Client: The target is DNA polymerase III subunit chi from Idiomarinaceae: MARVTFYVVSNAAPAALLTAACQLIAQQFNQRRRIVVFNQDQTQAEAIDELLWQIPAERFIPHNLIGEGPLAGTPVLLGWDQPAAELSKQRNVVFNLRQQVPELTRQIQEIIDFVPADENGKELARERYRHYRQLGMQLATLPAPE

The starting design is a 73-residue minibinder: MAELTKEQIEHLKEAVESFGPAALQNLPVFEKMFKHIRLRYPDVSLDEALEIFREVVQENFGEYYEEVKEEEQ

Predicted starting complex, target first:
Amino acid sequence: MARVTFYVVSNAAPAALLTAACQLIAQQFNQRRRIVVFNQDQTQAEAIDELLWQIPAERFIPHNLIGEGPLAGTPVLLGWDQPAAELSKQRNVVFNLRQQVPELTRQIQEIIDFVPADENGKELARERYRHYRQLGMQLATLPAPE
Amino acid sequence: MAELTKEQIEHLKEAVESFGPAALQNLPVFEKMFKHIRLRYPDVSLDEALEIFREVVQENFGEYYEEVKEEEQ
């Protein structure tokens, strides 16, 4: 049964959610996990791509946007408009930065999602939480790193 | 010449190892890596960064190429 962890971002600064996502991506990479990030759109994917060259400060996390590197070869794949099942092949951890729950395969064991600081984002996160629960997933909520 | 530390060189090695030999054929990723090396270490020239990148690639894949040559004999 897959586990979903929602990280609560209390900081309303424009880049706070994406910064927290990069910190968590680095933690998962340090655990030798293979990661796919489902972005809402290409602009968000490009923002994460840029931030991952900067966060963490002590190393470059190997990553690529879909279409810019080997699909199977990098630890962190950034996608936005590909089918979720295709993007998640051979990946241990899914980061969901989309407004809706992505289509998931049975191979996915861990999902990391976010509760943003704004009220509309919180409403969408509650809808995703209910959807994961209806799918029978184990749910947890933690504060995001700041 | 720029003064990349041993730690900074190991940092580049880890990035190159994760991309494998295809890193040399992936120009957009290489350009982004070089951009961010320059931002983090502003005294490094393009030529210096490319030379260090080549050295890191050769160190990480040199043993593989030697093993392949021996099997071909």

Where does it sit?

Consultant: On a target surface that includes helical D49, E50 and W53, and loop residues A57, R59, F60, P62, E68 and G69. The binder's first and third helices supply most contacts, with nonpolar packing flanked by salt bridges. All structures and binding effects here are computed, not measured.

Client: What does E14D+K32L do?

Consultant: It is predicted to impair binding severely. Binder E14 forms a salt bridge with target R59, while binder K32 pairs with target D49 and E68 and rests against W53. Aspartate shortens the reach and leucine removes the charge, so either could be responsible. The variant has no reliable pose from which to read new contacts.

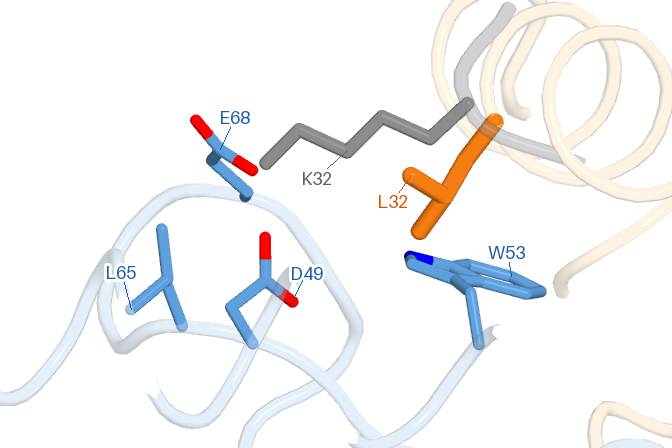
K32L overlaid on the incumbent's pose near target D49, W53 and E68, with the old side chain gray, the new one orange and target residues blue. Throughout, dashed lines are the polar contacts of just the one model drawn; a bond that most other predictions lack is treated as absent in the text.

Client: And S18H+N26T+H36I?

Consultant: Computed binding drops sharply, and the placement becomes uncertain. In the incumbent, S18 touches target P62, N26 touches target G69, and H36 hydrogen-bonds to target E50 while lying against W53 and F60. Isoleucine cannot make that bond, though the other replacements may also contribute.

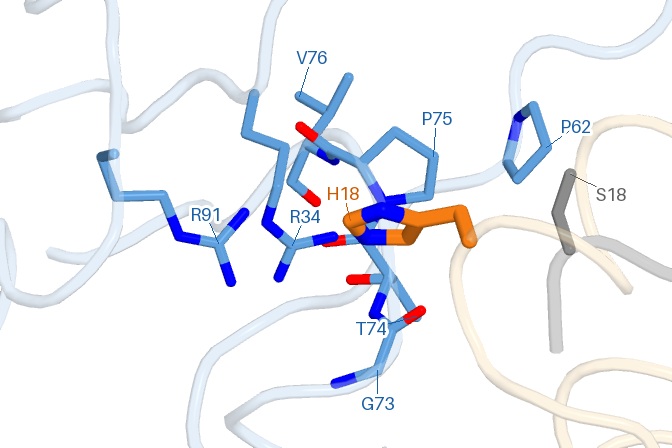
S18H overlaid on the incumbent's pose near target P62, T74 and P75.

Client: What about S18G alone?

Consultant: Predicted binding is essentially unchanged, so the incumbent stays. Glycine only grazes target P62 and P75, and binder R40 gains a hydrogen bond to the backbone of target R59. The serine side chain appears dispensable.

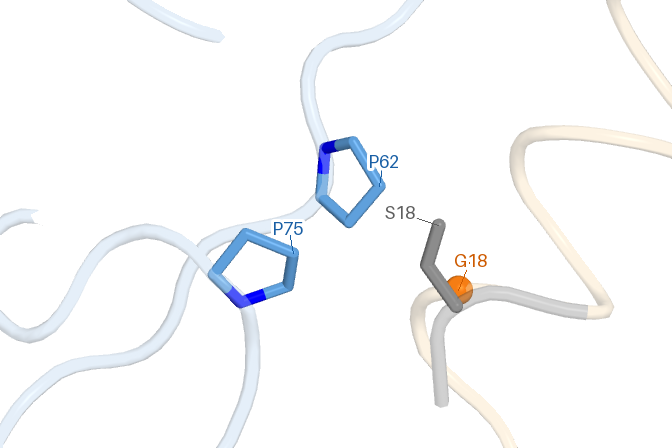
S18G beside target P62 and P75.

Client: How does F19R+K35I+H36R fare?

Consultant: It is expected to be a weaker binder, with no dependable pose. It replaces the F19 ring that meets target P62 and T74, along with K35 and H36, which both engage target E50. Arginine could in principle pair with E50, but the combination does not make up for what is removed.

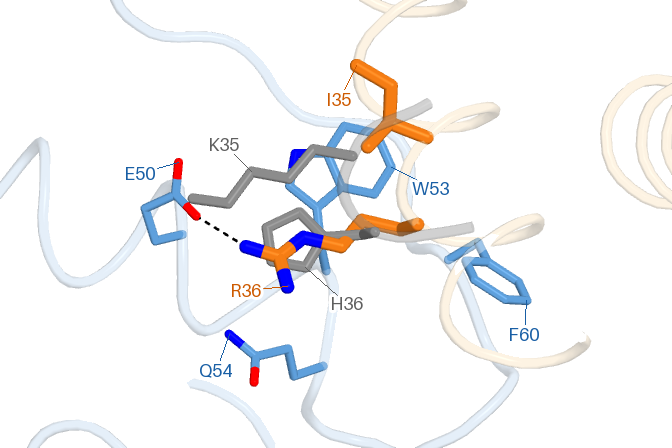
H36R and K35I near target E50, W53 and F60.

Client: And L12V?

Consultant: Computed binding holds about level, and the replacement is not kept. Neither leucine nor valine at this position in the binder's first helix makes lasting contact with the target.

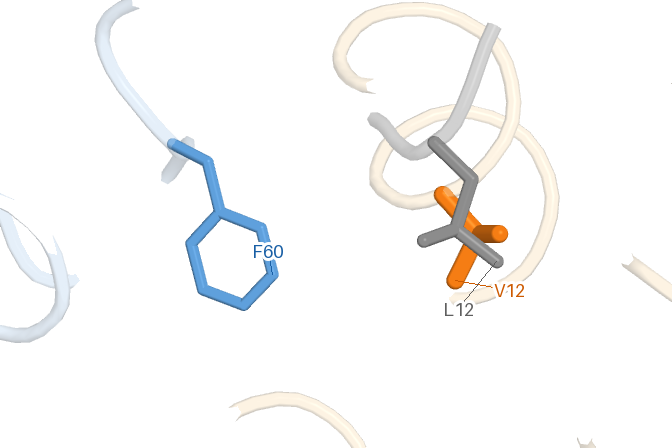
L12V with target F60.

Client: What happens with S18G+M33N?

Consultant: Predicted binding falls steeply, leaving no trustworthy pose. Binder M33 lies against the rings of target W53 and F60. Since S18G alone is neutral, suspicion falls on asparagine, which is probably too short and polar for that aromatic surface.

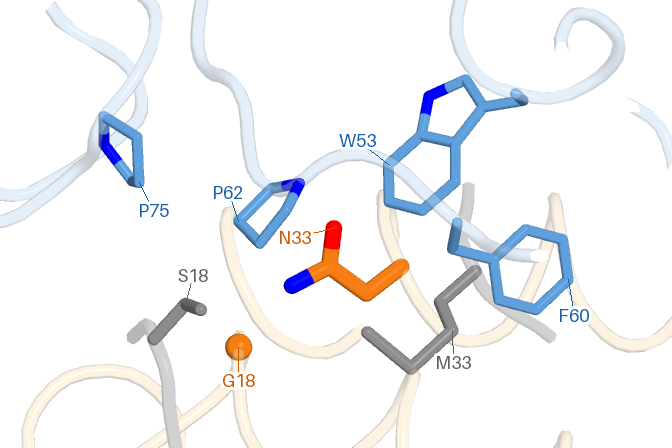
S18G and M33N overlaid on the incumbent's pose near target W53, F60, P62 and P75.

Client: How about S18D+M33W+R40Y?

Consultant: This should be a much weaker binder by the predictions, and its placement is unresolved. Binder R40 hydrogen-bonds to the backbone of target W53 and A57, which tyrosine is unlikely to reproduce. Tryptophan may crowd the methionine's space, and aspartate brings charge toward target P62. Their effects cannot be separated.

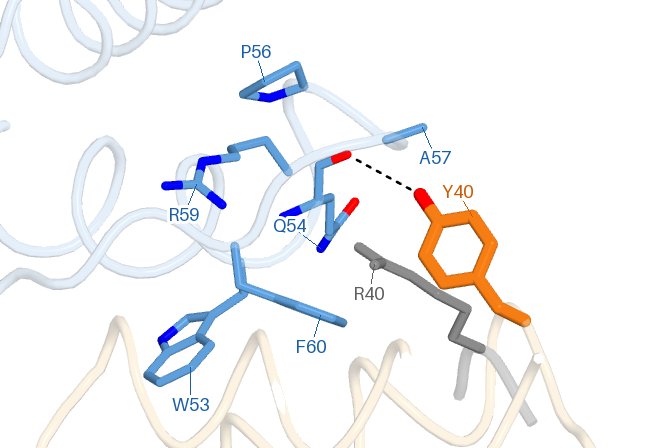
R40Y near target W53, A57 and F60.

Client: And N26D+M33P?

Consultant: Computed binding goes down, without a credible pose. Aspartate puts negative charge in the binder loop touching target G69, next to acidic E68. Proline gives up methionine's reach toward target W53 and F60 and may distort the binder's third helix. Either could matter.

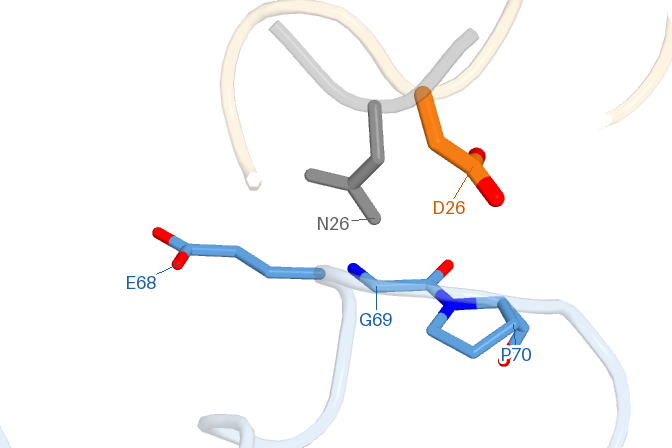
N26D beside target E68, G69 and P70.

Client: What does S18A+K32E do?

Consultant: It is predicted to impair binding greatly, and no clear pose emerges. Alanine is a modest change beside target P62, where glycine is tolerated. The likelier cause is glutamate, which would face the like charges of target D49 and E68 where lysine forms salt bridges.

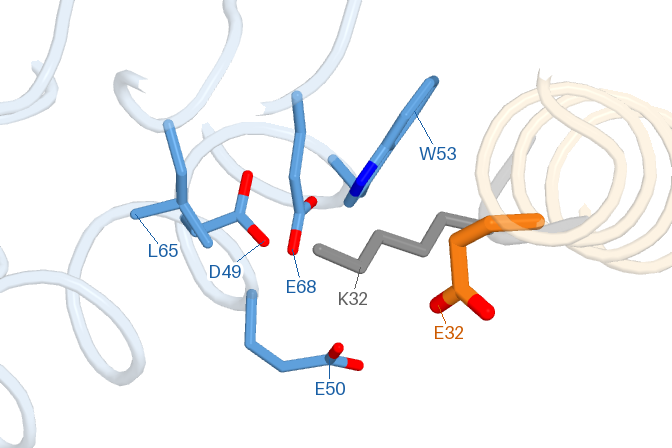
K32E near target D49, W53 and E68.

Client: And M33K by itself?

Consultant: The variant is expected to bind more weakly, and its position on the target is uncertain. Lysine is long and flexible like methionine, so the probable trouble is its charged tip against target W53 and F60.

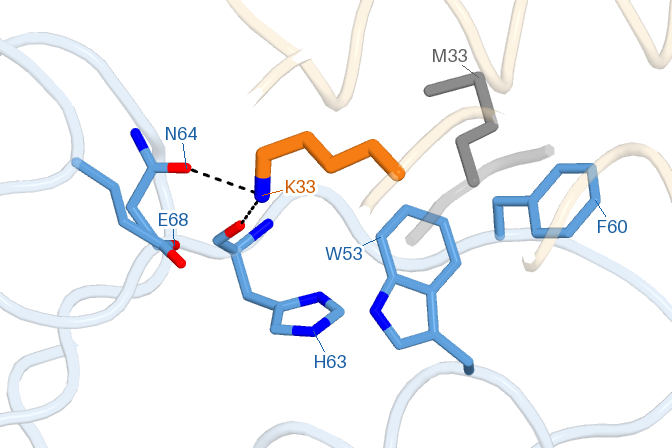
M33K near target W53 and F60.

Client: What about S18G+P28K?

Consultant: Computed binding goes up, making this the incumbent. G18 brushes target P62, T74 and P75. Binder P28 rests on target E68, whereas K28 barely reaches it. Binder V29 now meets E68, and R40 adds a hydrogen bond to the backbone of target P56. As S18G alone changes little, P28K or the pairing seems responsible. Positive charge near E68 may help, although no new salt bridge appears.

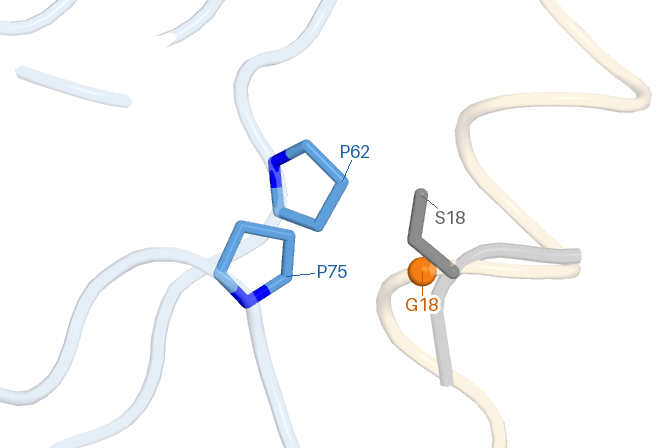
S18G next to target P62 and P75.

Client: How does P21G do on that background?

Consultant: Predicted binding declines drastically, with no settled pose. P21, in the binder's second helix, sits against target G73. Glycine removes both that packing surface and proline's rigidity, which may hold this stretch in shape.

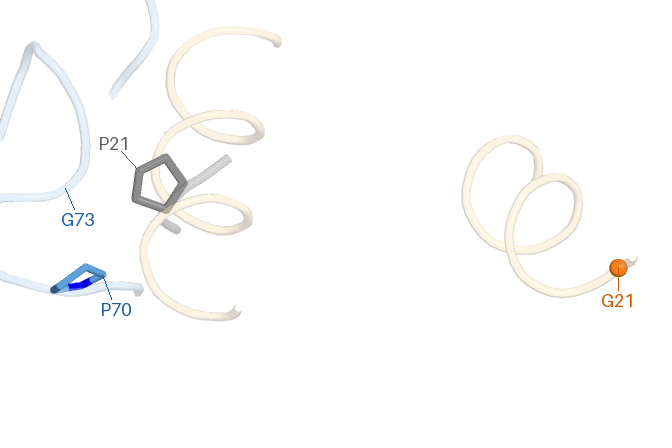
P21G overlaid on the incumbent's pose near target P70 and G73.

Client: And N26Y?

Consultant: It is expected to be a far weaker binder. Binder N26 lies against target E68 in the incumbent, and the tyrosine variant cannot be placed with confidence. A large ring may fit poorly against this target loop.

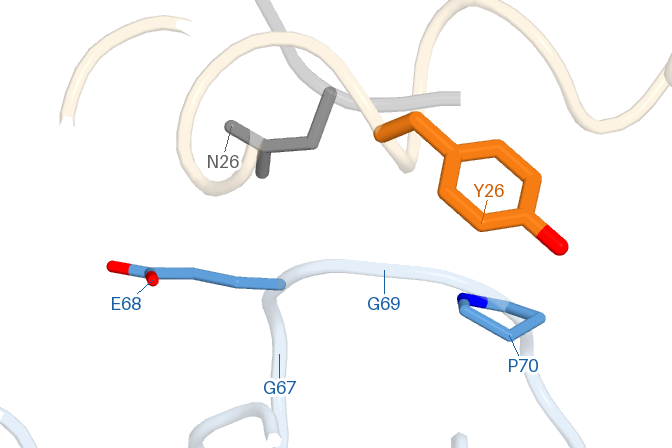
N26Y beside target G67, E68, G69 and P70.

Client: What comes of H11F+V29L+F53R?

Consultant: This is predicted to improve binding, and it becomes the incumbent. Binder H11 touches target R59, while F11 reaches F60 as well. Binder position 29 moves from target E68 to N64 as leucine. Binder position 53 has no steady target contact before or after. The pose shifts: binder E14 gains packing against target R59, while R40 loses its contact with F60 and its bonds to the W53 and P56 backbone. Added nonpolar packing plausibly outweighs those losses, but no single replacement can be credited.

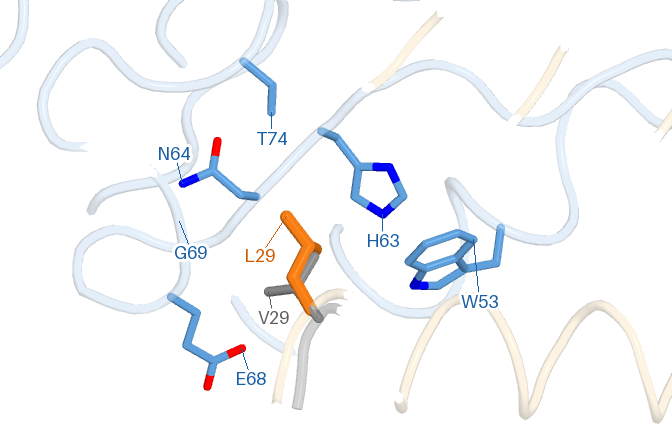
V29L near target W53, N64 and E68.

Client: Does N26Y behave differently on this incumbent?

Consultant: Computed binding again goes down sharply. Asparagine contacts target E68 and G69, whereas tyrosine lies on G69 and P70, and the binder shifts. Its K35 regains the salt bridge to target E50, and its R40 returns to W53 and F60. However, binder F11 leaves target R59 and F60, and E14 loses its packing on R59. Making room for the ring apparently costs the first helix some of its hold.

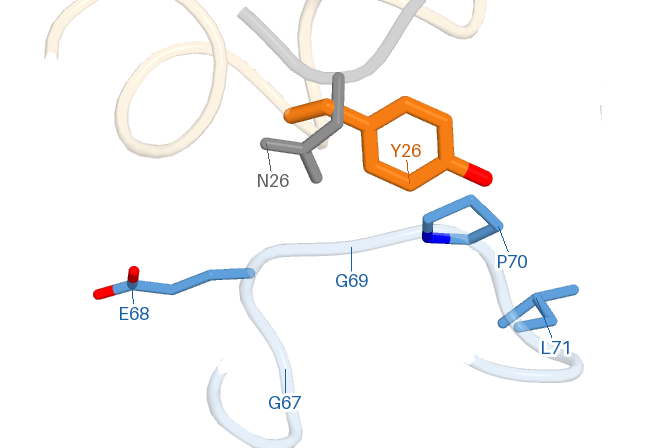
N26Y with target E68, G69 and P70.

Client: And A49I?

Consultant: Predicted binding improves, so the replacement is kept. Neither side chain, in the binder's fourth helix, steadily touches the target, so contacts do not explain the gain. Firmer packing within the binder is one possibility.

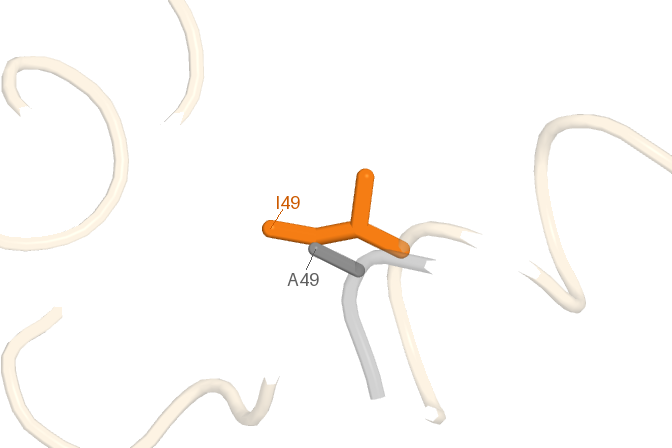
A49I in the binder, with no target residue close enough to be drawn.

Client: Which design comes out best overall?

Consultant: The one carrying H11F+S18G+P28K+V29L+A49I+F53R. It is expected to be a much stronger binder than the start, with a confidently modelled interface. Its sequence is: MAELTKEQIEFLKEAVEGFGPAALQNLKLFEKMFKHIRLRYPDVSLDEILEIRREVVQENFGEYYEEVKEEEQ

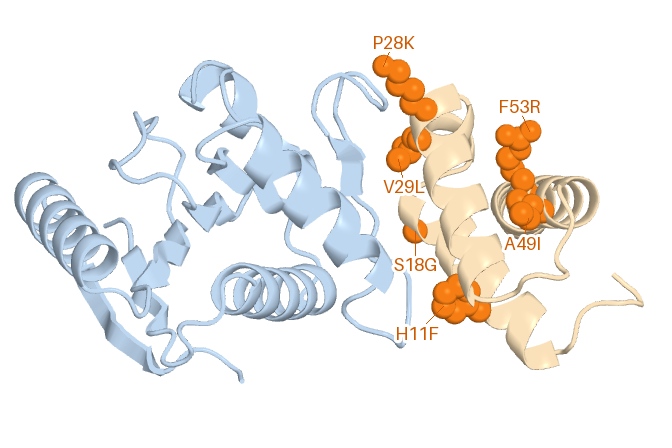
The whole final complex, with the target pale blue, the binder pale orange and side chains that differ from the start as orange spheres.

Client: So what does this target want from a binder?

Consultant: The predictions favor nonpolar cover for target W53 and F60. Binder M33 and the H36 ring meet both, F11, A15 and I37 lie on F60, and F19 and L29 lie on W53, with F19 extending to I61, P62 and H63.

Around that patch, they favor complementary polar groups: binder K32 for target D49 and E68, E14 for target R59, H36 for target E50, and R40 for the backbone of target A57. Support for these comes from contacts and combined replacements, so their individual worth is less certain.

On the binder, keep proline at 21 and a compact residue such as asparagine at 26, while serine or glycine serves at 18. Avoid glycine at 21, tyrosine at 26, charged or short polar side chains at 33, and probably any loss of positive charge at 32.